A binder for this site on a bacterial polymerase nucleotidyl transferase domain-containing protein faces a mixed surface. Exposed nonpolar side chains lie among acidic and basic ones, along a helix and its neighbouring loops and strand, and covering them means displacing water from both kinds. All binding outcomes here are predicted from computer models of the complex, with neither structures nor outcomes measured.

Target: MTKDLHMTNNRMLKELKNKLRIALHDSIISIRLFGSRARGDYDSESDIDVAFIVKDHNREIRNKILAIVTELESKYYIPLSITIFSNQDFKRLKKKERRIALDIEQEGITL

Starting binder, the first lead: DDAEILKRQFREFNSLFLRIIRSGTFSDRALERFRDKQLELLRALRRIIRDGGFSDDDLHRLLREIIRFIREYRQEVQ

Computed backbone of the complex, before any changes:
């Protein structure tokens, strides 16, 4: 039971990484798992919190990410709670010690 | 069964989203609201799949929320 859920989540996240690398190439800098899944204190109802750090955060990049996320959610039925940062904005938020950036930096797992 | 009905409706909802996002007609606000509703529906679907079954009232309420959101969404993209 639990082992099957972990394998399905890993399969979804691996497919997410692969599809985004193909679609965005160098525009995607990093994909970070964070929140309860990164801390290890999740349950079966927990979202998977994912941060996408990109070179430039624009509508084209956002729409490509959301399309792939939507396709995978339609396949796996596992909710992804996503946040998208430009690299510049992520560095700025870290410098300002904003909670979301600190959580990603301190507990995040790079996919 | 009821989970399969909701799965089908969720996939159809997302197919509409994919067509619209590929057309580039989403406003930033409409997209954010759509995403919030996607997560809400998906979390409800996961709970129903895990617990097995749900009342006809719960099914009809979720279907009405999907229809209402699509109607509101179309108004925003026009």
């Amino acid at each position: 039971m639990t082992k099957d859920l972990h394998m399905t989540n890993n399969r979804m996240l691996k497919e997410l990484k692969n599809k985004l690398r193909i679609a965005l190439h160098d525009s995607i800098i990093s994909i970070r798992l964070f929140g309860s899944r990164a801390r290890g204190d999740y349950d079966s109802e927990s979202d998977i919190d994912v941060a996408f750090i990109v070179k430039d955060h624009n509508r084209e990049i956002r729409n490509k990410i959301l399309a792939i996320v939507t396709e995978l959610e339609s396949k796996y039925y596992i909710p992804l709670s996503i946040t998208i940062f430009s690299n510049q904005d992520f560095k700025r938020l870290k410098k300002k010690e904003r909670r979301i950036a600190l959580d990603i930096e301190q507990e995040g797992i790079t996919l | 069964d009821d989970a399969e009905i909701l799965k089908r409706q969720f996939r159809e909802f997302n197919s509409l989203f994919l067509r619209i996002i590929r057309s580039g007609t989403f406003s930033d606000r409409a997209l954010e609201r759509f995403r919030d509703k996607q997560l809400e529906l998906l979390r409800a679907l996961r709970r129903i799949i895990r617990d097995g079954g749900f009342s006809d009232d719960d099914l009809h309420r979720l279907l009405r929320e999907i229809i209402r959101f699509i109607r509101e969404y179309r108004q925003e993209v026009q």

## Mutant 1: position 10

Changing phenylalanine 10 to leucine, in the binder's first helix, leaves the modelled interaction about the same. Either side chain rests against target Tyr77, so the ring seems dispensable. The change is not kept.

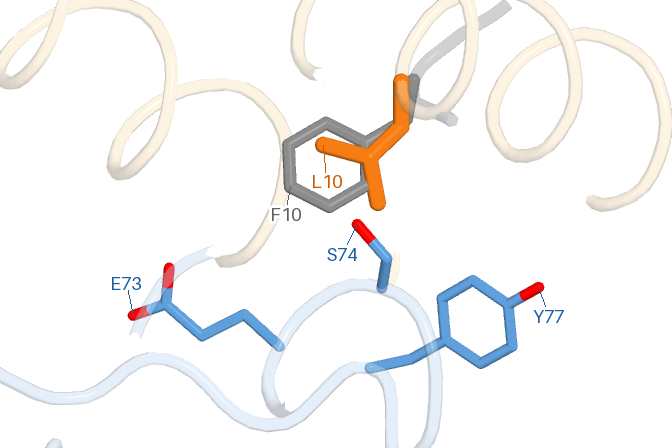
Phenylalanine 10 to leucine near target Glu73, Ser74 and Tyr77, with the old side chain gray, the new one orange and target residues blue. Here and below, any dashes link polar atoms that lie close in one sampled model; some don't hold up in repeat predictions, and the text doesn't count them.

## Mutant 2: positions 21, 38 and 47

With isoleucine 21 to arginine, glutamine 38 to tyrosine and arginine 47 to histidine, the modelled interaction gets much weaker. Binder Ile21 originally lies against target Asn63 and Leu66, while binder Gln38 hydrogen-bonds to target Thr70. A charge beside that leucine may be costly, but the mutant cannot be placed reliably, so its contacts are unknown.

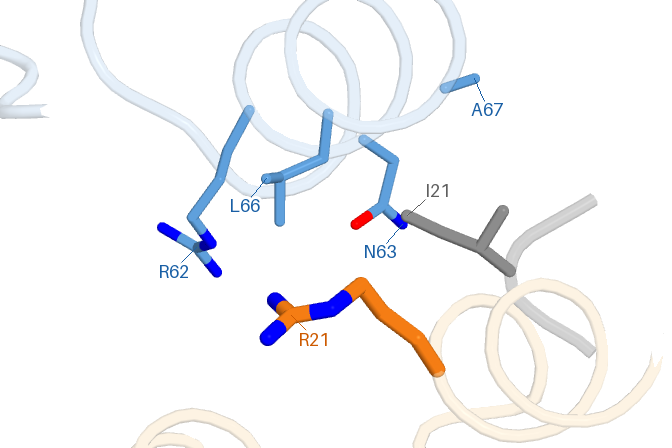
Isoleucine 21 to arginine near target Asn63, Leu66 and Ala67.

## Mutant 3: positions 31 and 39

Leucine 31 to asparagine and leucine 39 to alanine, both in the second helix, greatly weaken the modelled interaction. Position 31 trades packing against target Arg62 and Leu66 for a hydrogen bond to Asn63, and the alanine no longer reaches target Pro79. Lost nonpolar contact is a plausible cause.

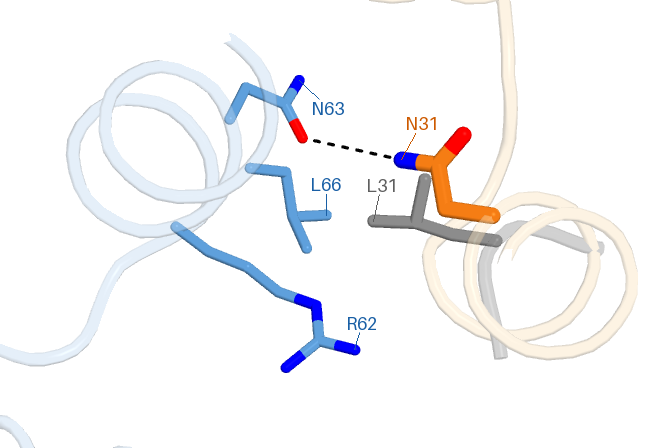
Leucine 31 to asparagine beside target Arg62, Asn63 and Leu66.

## Mutant 4: positions 11 and 42

Pairing arginine 11 to glutamine with leucine 42 to glutamate makes the modelled interaction far weaker. No dependable arrangement of the complex emerges. In the current lead, Leu42 nestles among target Glu73, Tyr77, Ile78 and Pro79, where a glutamate would probably be partly buried beside another acid.

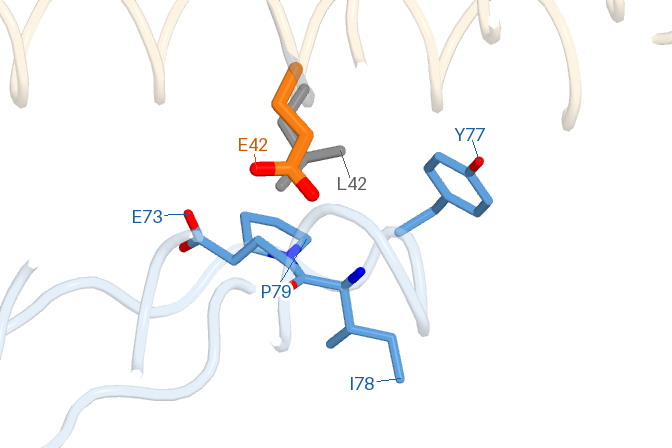
Leucine 42 to glutamate, laid onto the earlier design's pose, among target Glu73, Tyr77, Ile78 and Pro79.

## Mutant 5: positions 22, 38 and 46

Arginine 22 to glutamate, glutamine 38 to tryptophan and arginine 46 to lysine give a weaker modelled interaction. Position 22 has no steady partner either way. The tryptophan covers target Thr70, Glu73 and Ser74, and the lysine hydrogen-bonds to the target backbone at Ser44 instead of Tyr77. Binder Lys7, Asn14 and Leu42 each lose some packing, perhaps because the bulky ring shifts the helices.

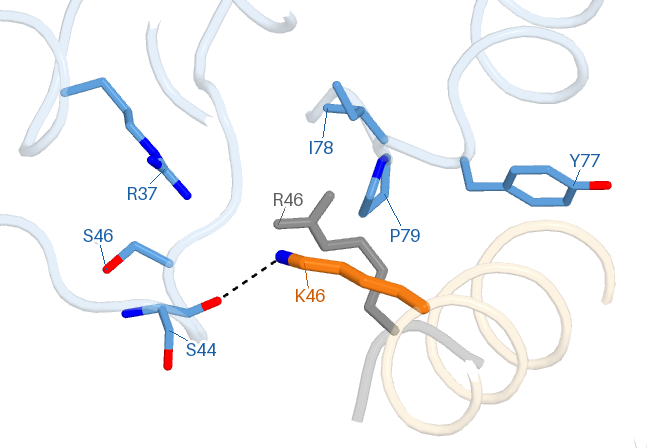
Arginine 46 to lysine near target Arg37, Ser44 and Tyr77.

## Mutant 6: positions 14 and 46

When asparagine 14 to serine accompanies arginine 46 to lysine, the modelled interaction gets stronger, and this mutant becomes the current lead. The serine only grazes the asparagine's partners, target Thr70 and Ser74. The lysine again bonds to the backbone of target Ser44, and binder Ile21 and Arg50 gain packing against target Ala67 and Leu5, respectively. Smaller side chains may let the helices settle better, though neither change is isolated.

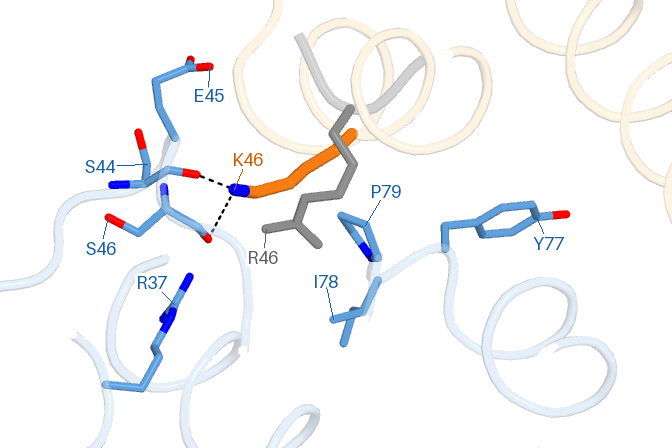
Arginine 46 to lysine near target Arg37, Ser44 and Pro79.

## Mutant 7: position 38

Glutamine 38 to histidine makes little difference to the modelled interaction and is not kept. Both polar side chains merely brush target Thr70 and Glu73, suggesting there is little to lose in this swap.

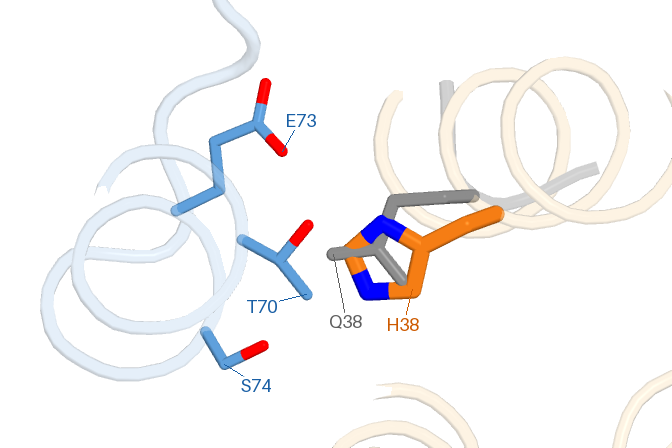
Glutamine 38 to histidine opposite target Thr70, Glu73 and Ser74.

## Mutant 8: position 30

Alanine 30 to isoleucine strengthens the modelled interaction and joins the current lead. Neither residue, early in the second helix, steadily touches the target, so contacts do not explain the gain. Better packing within the binder is one possibility.

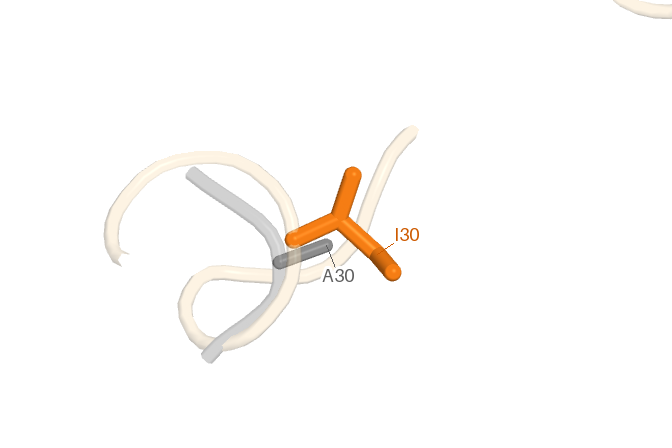
Alanine 30 to isoleucine, with no target residue close enough to draw.

## Mutant 9: positions 18 and 31

After leucine 18 to valine and leucine 31 to alanine, the modelled interaction is much weaker. Binder Leu18 spans target Ala67, Thr70 and Glu71, whereas valine reaches only Thr70. The alanine gives up light contact with target Arg62 and Asn63. Shortening both leucines probably loosens the fit against the target helix.

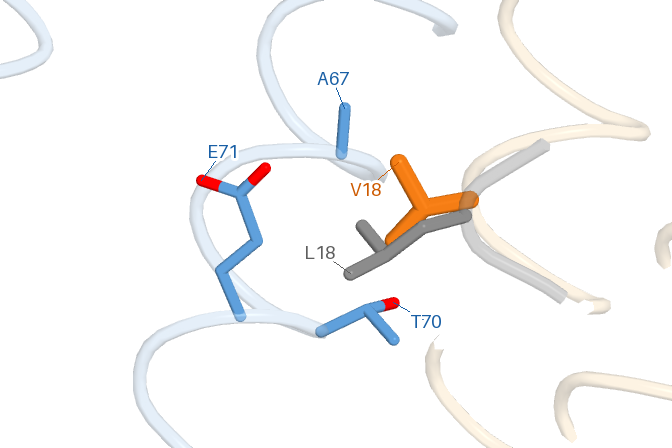
Leucine 18 to valine facing target Ala67, Thr70 and Glu71.

## Mutant 10: positions 10, 35 and 42

Phenylalanine 10 to tryptophan, arginine 35 to glutamine and leucine 42 to alanine sharply weaken the modelled interaction. The tryptophan adds contact with target Glu73, but the glutamine forfeits a salt bridge to that residue and a hydrogen bond to the backbone of target Leu80. The alanine retains only target Pro79, losing Glu73 and Tyr77. These losses likely outweigh anything the larger ring offers.

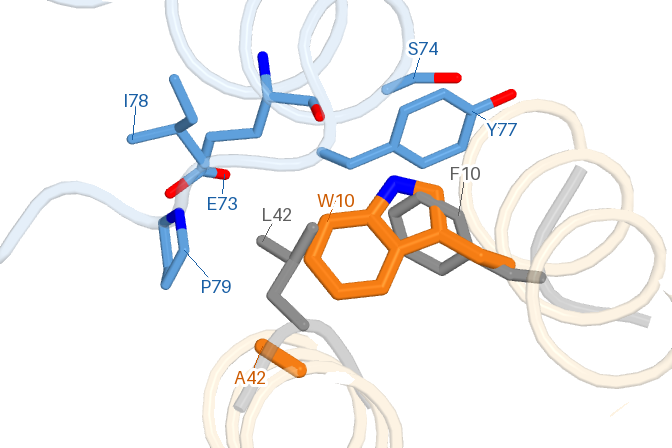
Phenylalanine 10 to tryptophan and leucine 42 to alanine around target Glu73, Tyr77 and Pro79.

## Mutant 11: positions 17, 43 and 45

This mutant combines phenylalanine 17 to tryptophan, arginine 43 to lysine and leucine 45 to arginine, and the modelled interaction gets weaker. The tryptophan gains a hydrogen bond to target Thr70 but leaves Leu66. The lysine drops a salt bridge to target Asp47, and the new arginine sets a charged side chain against target Tyr77. Any of these could contribute.

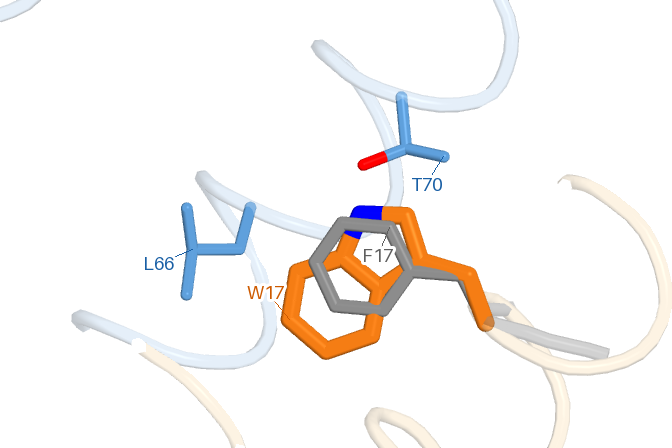
Phenylalanine 17 to tryptophan beside target Leu66 and Thr70.

## Mutant 12: position 43

Alone, arginine 43 to lysine leaves the modelled interaction essentially unchanged, and the current lead keeps its arginine. The salt bridge to target Asp47 disappears again, so the previous mutant's decline more likely involves binder position 17, 45 or both.

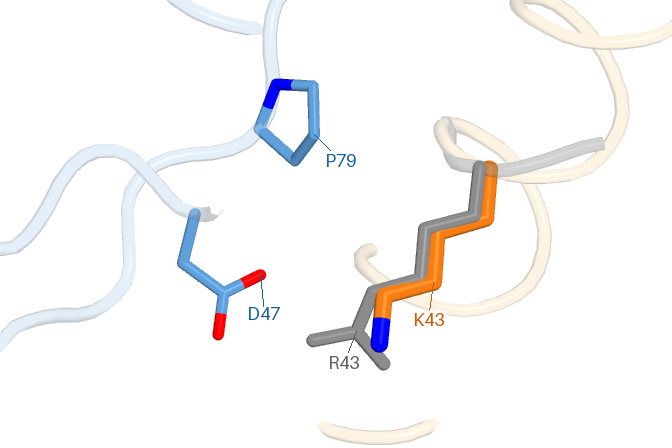
Arginine 43 to lysine near target Asp47 and Pro79.

## Mutant 13: positions 11, 26 and 39

Arginine 11 to glutamine, phenylalanine 26 to glycine and leucine 39 to tyrosine yield a stronger modelled interaction, and all three enter the current lead. Where the arginine only skimmed target Tyr77, the glutamine hydrogen-bonds to it and to the backbone of target Ser74. The glycine, in the binder's loop, preserves a backbone bond to target Arg59. The tyrosine extends packing from target Pro79 to Leu80 and Ser81 and hydrogen-bonds to Asp47. A ring with a polar tip seems suited to this mixed patch, although the credit cannot be divided.

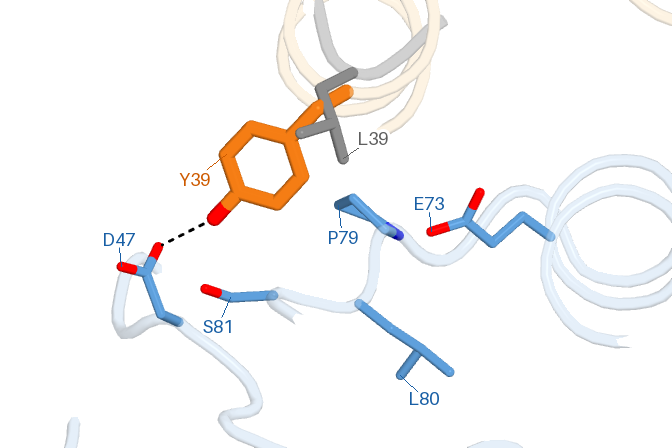
Leucine 39 to tyrosine near target Asp47, Pro79, Leu80 and Ser81.

## Mutant 14: positions 46 and 50

With lysine 46 to glutamine and arginine 50 to isoleucine, the modelled interaction holds roughly steady, and neither is kept. The glutamine removes a positive charge near target Arg37 but also the bond to Ser44, effects that may cancel. The isoleucine touches target Leu5, as the arginine does.

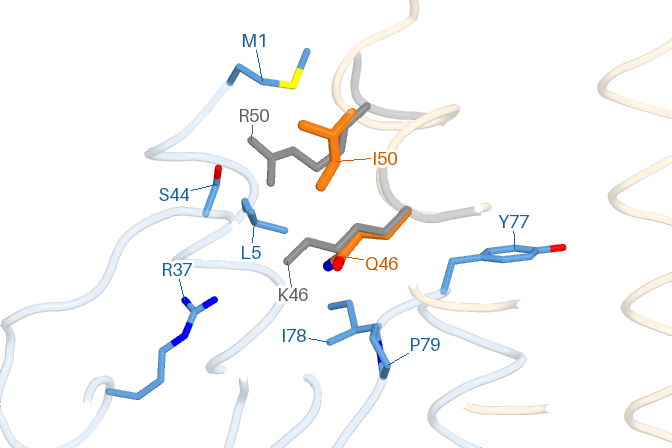
Lysine 46 to glutamine and arginine 50 to isoleucine near target Leu5, Arg37 and Ser44.

## Mutant 15: positions 10, 18 and 47

Phenylalanine 10 to tyrosine, leucine 18 to asparagine and arginine 47 to tyrosine leave the modelled interaction far weaker. Position 10 keeps its partners, but the polar asparagine scarcely reaches target Ala67 and Thr70, and position 47 loses a salt bridge to target Glu45. As in mutant 9, lost packing at position 18 is a suspect.

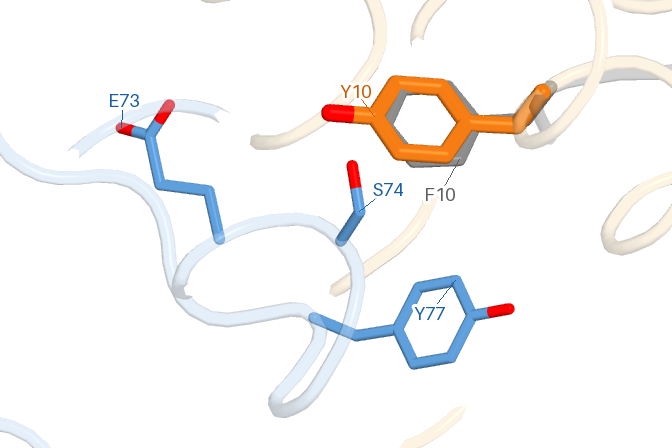
Phenylalanine 10 to tyrosine beside target Glu73, Ser74 and Tyr77.

## Mutant 16: positions 39, 42 and 43

Under tyrosine 39 to leucine, leucine 42 to phenylalanine and arginine 43 to tyrosine, the modelled interaction gets much weaker. Position 39 is left with a glancing contact on target Pro79, and the phenylalanine meets target Ile78 instead of Glu73. Position 43 exchanges its salt bridge to target Asp47 for a hydrogen bond. Reduced coverage of the target's loop and strand may explain the decline.

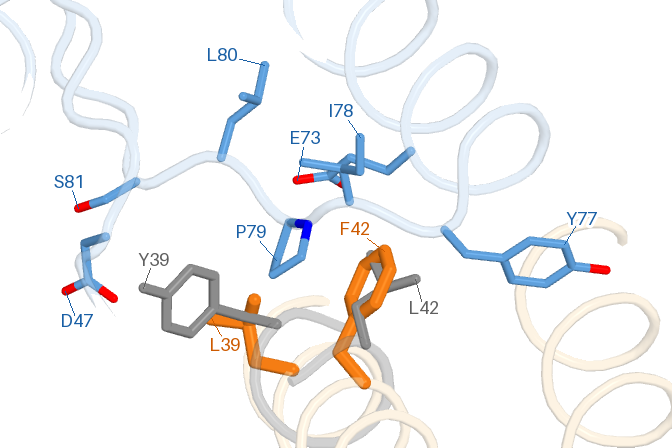
Leucine 42 to phenylalanine and tyrosine 39 to leucine near target Asp47, Glu73, Tyr77 and Pro79.

## What the predictions favor

Mutant 13 is the best design, with a far stronger predicted interaction than the start. Its new residues are Gln11, Ser14, Gly26, Ile30, Tyr39 and Lys46.

Final binder: DDAEILKRQFQEFSSLFLRIIRSGTGSDRILERFRDKQYELLRALKRIIRDGGFSDDDLHRLLREIIRFIREYRQEVQ

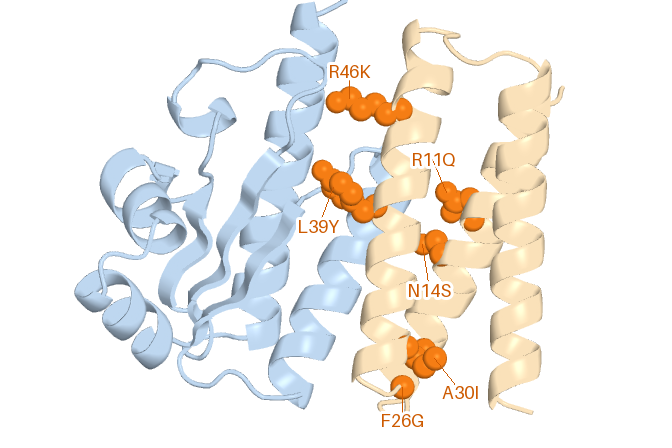
The final complex, target pale blue and binder pale orange, with side chains that differ from the start as orange spheres.

The predictions favor two nonpolar patches. Binder Phe17, Leu18 and Ile21 cover the target helix around Leu66, Ala67 and Thr70, while binder Leu42, Leu45 and a phenylalanine or leucine at position 10 surround target Tyr77. Away from the interface, isoleucine is preferred to alanine at binder position 30.

Around these patches, the favored design matches polar groups. Binder Asp28 pairs with target Arg59 and Arg62, binder Arg35 with target Glu73, and binder Arg47 with target Glu45. Binder Gln11 supplies hydrogen bonds, and Tyr39 combines one with broad packing. Binder positions 38, 43, 46 and 50 tolerate some substitutions.

The models argue against shortening the binder's interface leucines, putting charge at positions 21, 42 or 45, removing Arg35, or placing tyrosine or tryptophan at position 38. Each of these warnings is an inference from mutants carrying several changes.